Engineer: A tryptophan stands out on a strand of this target, a cupin domain-containing protein from Microbispora rosea, and a nanobody is modelled against it.

The target sequence is MALDVAACADIIHAVGVWQHGPGVSTDTEADEVFVVLRGSATIEVENGPVLDVGPGDVVLMPGGARTVWTVHETLRKVYAVRP

The starting nanobody is QVQLVESGGGLVQAGGSLRLSCAASGFTGPIFSMAWYRQAPGKEREWVAAIDVVLGSTKYADSVKGRFTISRDNAKNTVYLQMNSLKPEDTAVYYCYVDSLDEYWGQGTQVTVSA

Predicted structure:
Amino acid sequence: MALDVAACADIIHAVGVWQHGPGVSTDTEADEVFVVLRGSATIEVENGPVLDVGPGDVVLMPGGARTVWTVHETLRKVYAVRP
Amino acid sequence: QVQLVESGGGLVQAGGSLRLSCAASGFTGPIFSMAWYRQAPGKEREWVAAIDVVLGSTKYADSVKGRFTISRDNAKNTVYLQMNSLKPEDTAVYYCYVDSLDEYWGQGTQVTVSA
């Protein structure tokens, strides 16, 4: 079954590349999926899990999640964000 | 050729403000994000703030959140850092960074915050 390209456009608002140098940041997340290309970070989700992420990891972030990112090595990710 | 031209650094008293600018030109590929880093004497270079060019979203190191604002003008390739409520610990060389098909760094601009 082939995926309809028009239907994908209704699901994905944007695709991009993001890079975050070492440090600590807090954020309210978009509803997104990302794949880590390089680097490492610990992501603490408020009222949720603590995730250690590195190359090849796929992460699903529910929109509105509050997070603390501790980036240990410059993290580069490819992401897709839903409307 | 790619050029990053930084300006706006200087000496300011604690509690004061500065606005840094970085004009980026000569890019032939996509720009993914633009950012500011800083390096204080004897310390590692640290990430300060970044703006996602695709989403327009901004992120900040916890140490500067609420005091610094990163922005990008409508002409698209100039990034700013508005630094308010400056503290002596903000003293550093501030570097513009552009994430494209390669990494591009400015030469840095000195910010000095006196007590």

What holds them together?

Analyst: Every structure and binding effect here is predicted by computation, not measured. Numbering runs sequentially along each chain, without an antibody scheme. That tryptophan, the target's W18, meets the binder's S33, A50, D52 and K59. The binder's framework lies along the target's stretch from H20 to T26, while CDR3 reaches the target's Q19 and R76.

Engineer: What does L55P do in CDR2?

Analyst: The mutant ranks far worse than the start and has no reliable pose. The binder's L55 rests against the target's Y79 and V81. Proline probably sacrifices that hydrophobic contact and constrains the loop's backbone.

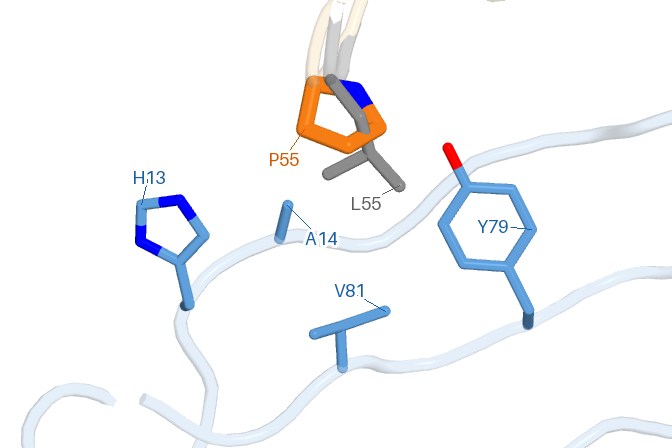
L55P laid onto the earlier pose near target Y79 and V81, with the old side chain gray, the new one orange and target residues blue. Throughout, dashed lines are the polar contacts of just the one model drawn; the text goes by what most predictions agree on, which may be fewer bonds.

Engineer: And S33L in CDR1?

Analyst: It ranks far worse, with no dependable placement. The small serine sits against the target's W18, where leucine may not have room.

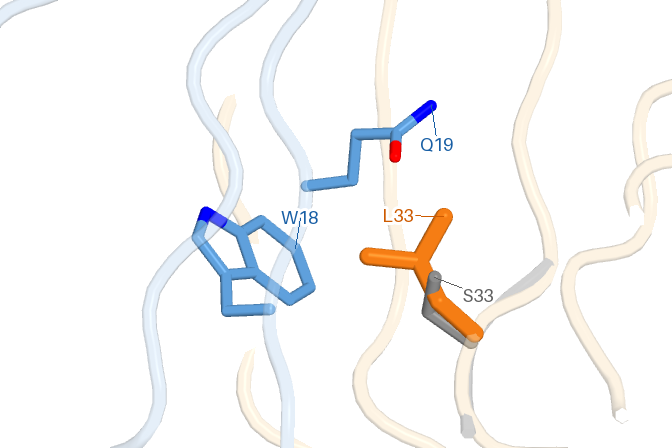
S33L laid onto the earlier pose beside target W18 and Q19.

Engineer: What about Y97N in CDR3?

Analyst: This ranks better and becomes the running best. Tyrosine's hydrogen bond to the target's Q19 goes, and asparagine makes no lasting contact. However, the binder's D99 now packs against Q19 and its E103 hydrogen-bonds to it. Removing the ring may let these neighbors approach.

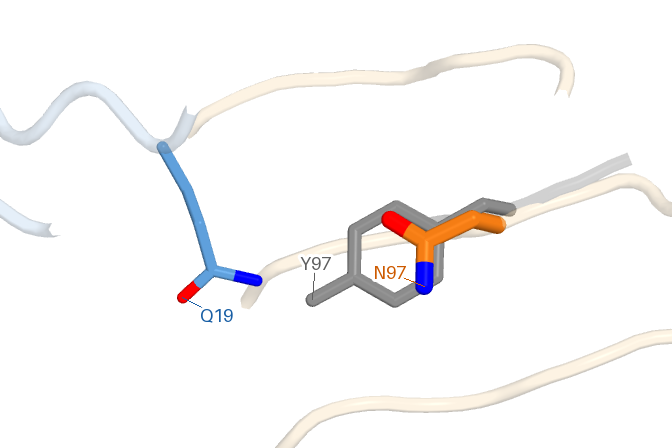
Y97N beside target Q19.

Engineer: How do F32G in CDR1 and V53I in CDR2 fare together?

Analyst: They rank far worse than the running best, leaving the pose uncertain. The binder's F32 covers the target's V17, whereas V53 has no consistent contact. Glycine removes the ring and may loosen the loop, but neither substitution is tested alone.

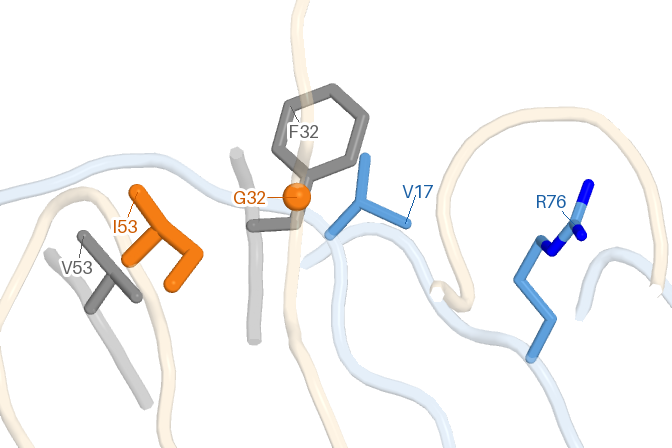
F32G and V53I, with target V17 and R76.

Engineer: Suppose CDR2 takes I51V and K59L.

Analyst: The pair ranks better and is carried forward. Position 51 only grazes the target's W18 either way. At 59, leucine gives up lysine's salt bridge to the target's D27, but still packs against W18 and D27 and adds S25. Nonpolar packing may be worth more here than an exposed charge pair, though the valine could also contribute.

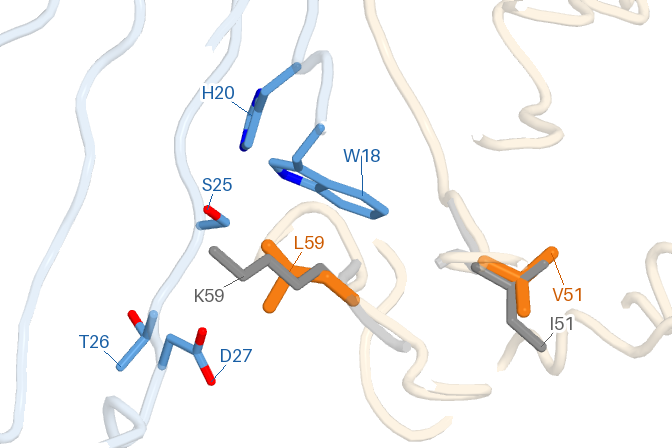
K59L and I51V, with target W18, S25 and D27.

Engineer: What comes of F32Y with D99L, in CDR1 and CDR3?

Analyst: The mutant ranks better, so both join the running best. Tyrosine keeps an aromatic ring on the target's V17. Leucine only brushes the target's V17, Q19 and R76, giving up aspartate's packing on Q19 and salt bridge to R76. The binder's S100 also loses its backbone hydrogen bond to R76. These contacts don't explain the gain, and neither substitution can take sole credit.

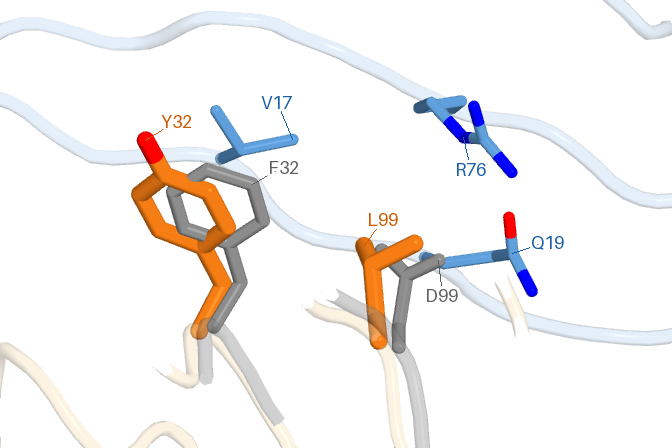
D99L and F32Y, with target V17, Q19 and R76.

Engineer: How does L55W compare?

Analyst: It ranks far worse. In the running best, leucine packs against the target's Y79. Tryptophan adds the target's H13, A14 and V81, and the binder's D52 gains packing on Y79. Broader contact doesn't help, perhaps because the large ring strains the loop's fit.

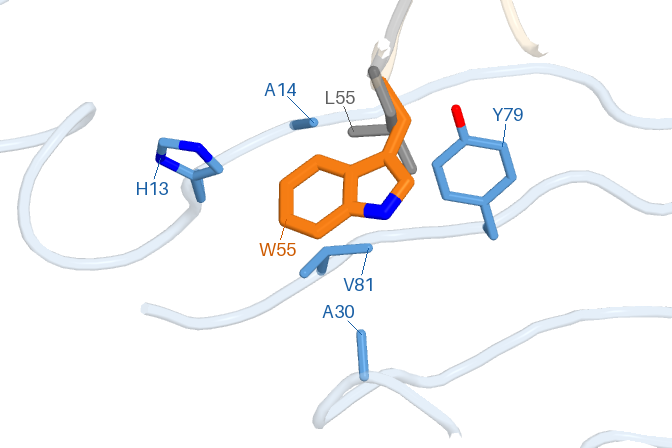
L55W among target H13, A14, Y79 and V81.

Engineer: What happens with L59V and L99N?

Analyst: Together they rank far worse. The shorter valine keeps the target's W18 but no longer reaches S25 or D27. Asparagine packs against and hydrogen-bonds to the target's Q19, and the binder's S100 regains its bond to R76. Lost reach at 59 is a plausible cause, though the substitutions aren't separated.

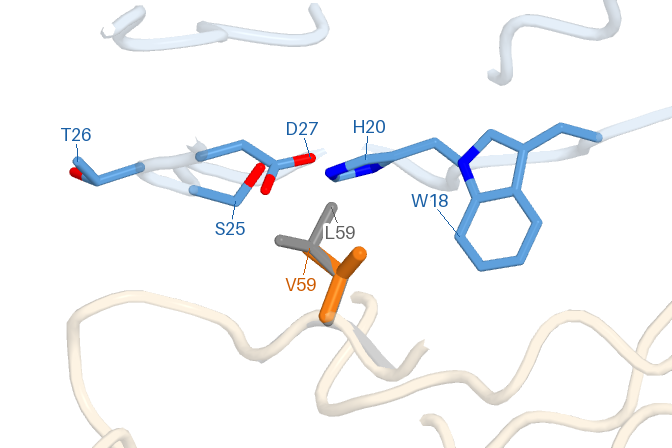
L59V beside target W18, S25 and D27.

Engineer: And restoring tyrosine with N97Y?

Analyst: That ranks worse. Asparagine only skims the target's Q19. Tyrosine recovers the hydrogen bond, and the binder's E103 gains a salt bridge to the target's R76. The added bonds don't account for the result, but asparagine is now favored over tyrosine in two different backgrounds.

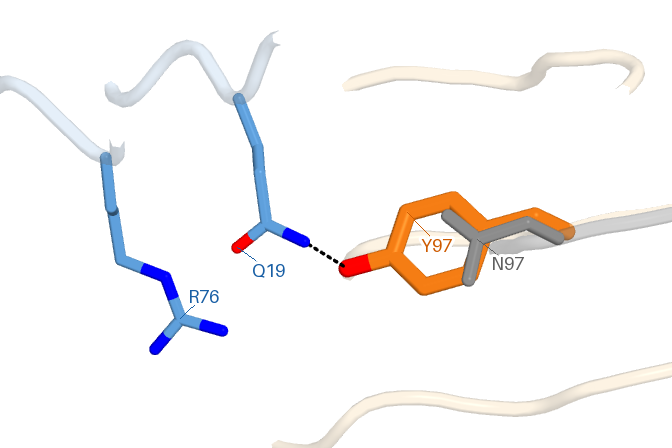
N97Y with target Q19 and R76.

Engineer: What about V54A in CDR2 plus E103D in CDR3?

Analyst: The ranking is essentially unchanged, and the running best stays. Valine lightly touches the target's A14, V15, G16 and Y79, and alanine still grazes V15 and Y79. Aspartate preserves glutamate's hydrogen bond to the target's Q19, against which the binder's L99 now packs. Shortening seems tolerable when it removes only glancing contacts and keeps the carboxylate.

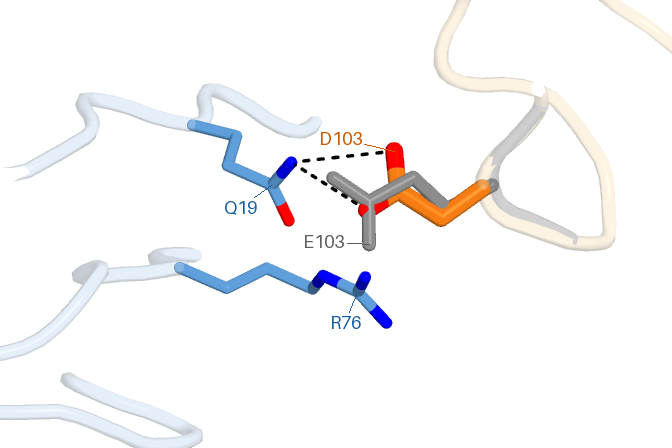
E103D with target Q19 and R76.

Engineer: How do two aromatics, V54F and L55F, do?

Analyst: This mutant ranks worse. Despite its size, F54 merely brushes the target's V15 and Y79. F55 spreads beyond Y79 to the target's H13, A30 and V81. That echoes tryptophan at 55 and suggests excess bulk, although F54 may share the cost.

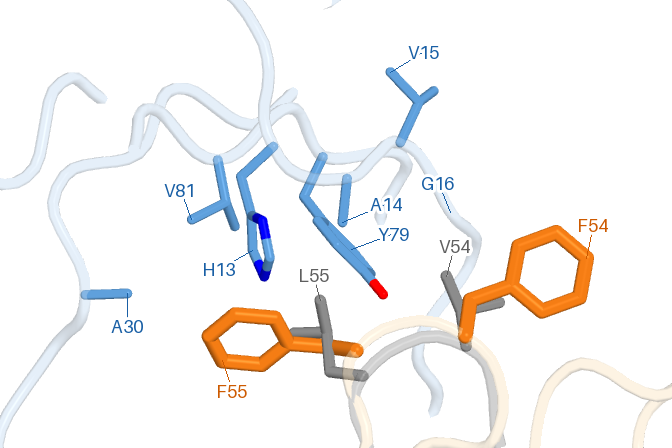
L55F and V54F, with target H13, V15, A30, Y79 and V81.

Engineer: What does D52L do in CDR2?

Analyst: It ranks far worse, and no trustworthy pose emerges. Aspartate packs against the target's W18 and hydrogen-bonds to Y79. Leucine is similar in size but cannot make that bond, which suggests the polar group matters.

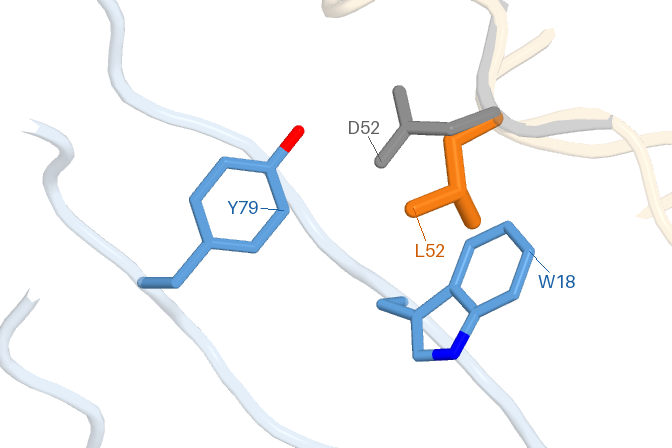
D52L laid onto the earlier pose near target W18 and Y79.

Engineer: And Y32I with D52Y?

Analyst: The combination ranks far worse. The binder shifts, with Y52 meeting the target's T42 and E44 instead of W18 and Y79. I32 has no stable contact to replace tyrosine's with V17, and the binder's S33, A50 and L59 all leave W18. Either substitution could drive the move.

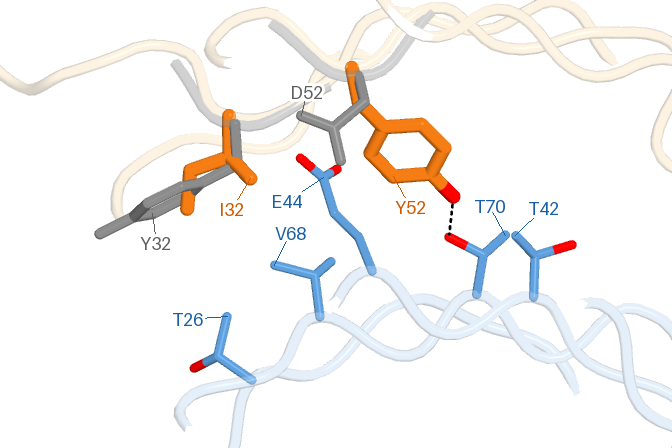
D52Y and Y32I, with the old binder laid onto the new pose near target T42 and E44.

Engineer: What about S33W?

Analyst: Far worse is how it ranks, with no credible pose. As with leucine, a larger side chain probably crowds the target's W18, which serine fits against.

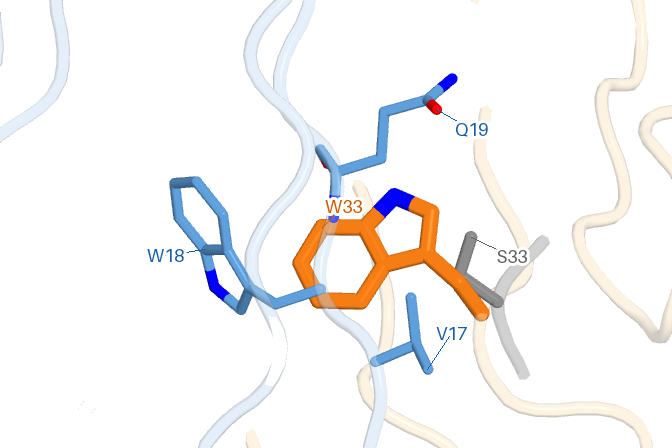
S33W beside target V17, W18 and Q19.

Engineer: How does D52F turn out?

Analyst: It ranks far worse and cannot be placed reliably. Phenylalanine might seem a natural partner for the target's W18 and Y79, but it adds bulk and cannot supply aspartate's hydrogen bond. Every replacement tried here lacks that short carboxylate.

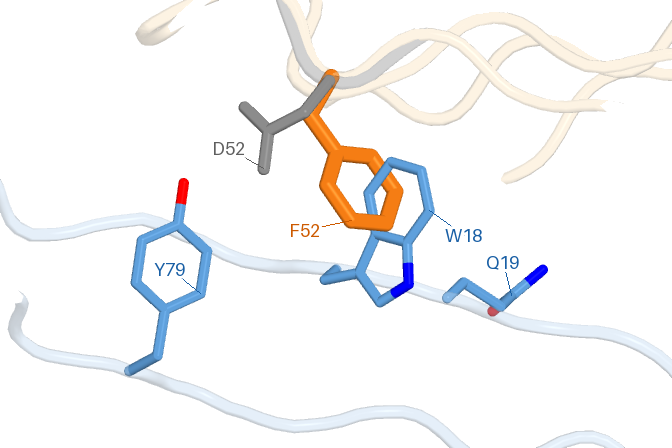
D52F laid onto the earlier pose near target W18 and Y79.

Engineer: And Y32I combined with S33W?

Analyst: These rank far worse, again without a settled pose. They replace both the ring on the target's V17 and the serine against W18. S33W alone already does this badly, so we learn little about isoleucine.

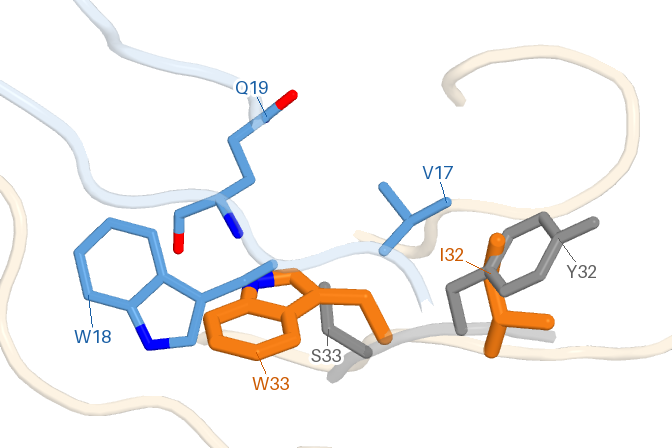
S33W and Y32I, with target V17, W18 and Q19.

Engineer: Which design is best overall?

Analyst: The one carrying F32Y, I51V, K59L, Y97N and D99L. It ranks far better than the start, and its interface is predicted with confidence.

Its sequence is QVQLVESGGGLVQAGGSLRLSCAASGFTGPIYSMAWYRQAPGKEREWVAAVDVVLGSTLYADSVKGRFTISRDNAKNTVYLQMNSLKPEDTAVYYCNVLSLDEYWGQGTQVTVSA

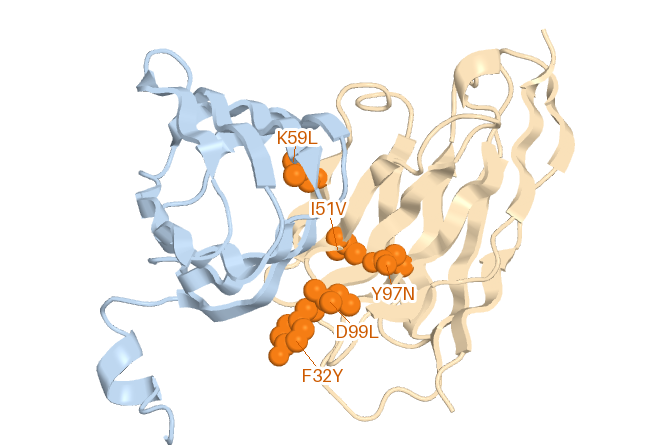
The final complex, with the target pale blue, the binder pale orange and side chains that differ from the start as orange spheres.

Engineer: So what does this target want from a binder?

Analyst: The predictions favor a close fit around the target's W18: a small serine at binder position 33, aspartate at 52 bonding to the target's Y79, and leucine at 59 reaching S25 and D27. They also favor leucine at 55 against Y79 and, less certainly, an aromatic at 32 over V17. Near the target's Q19, asparagine is preferred to tyrosine at 97, and either acidic residue seems to serve at 103.

The binder's A50 also meets W18, while its framework residues Y37, W47, D62 and K65 hold the target's H20 to T26 stretch, though none of these is varied. The predictions argue against bulk at 33, hydrophobic or aromatic replacements at 52, and proline or large rings at 55. Extra contacts and salt bridges do not by themselves mean stronger predicted binding.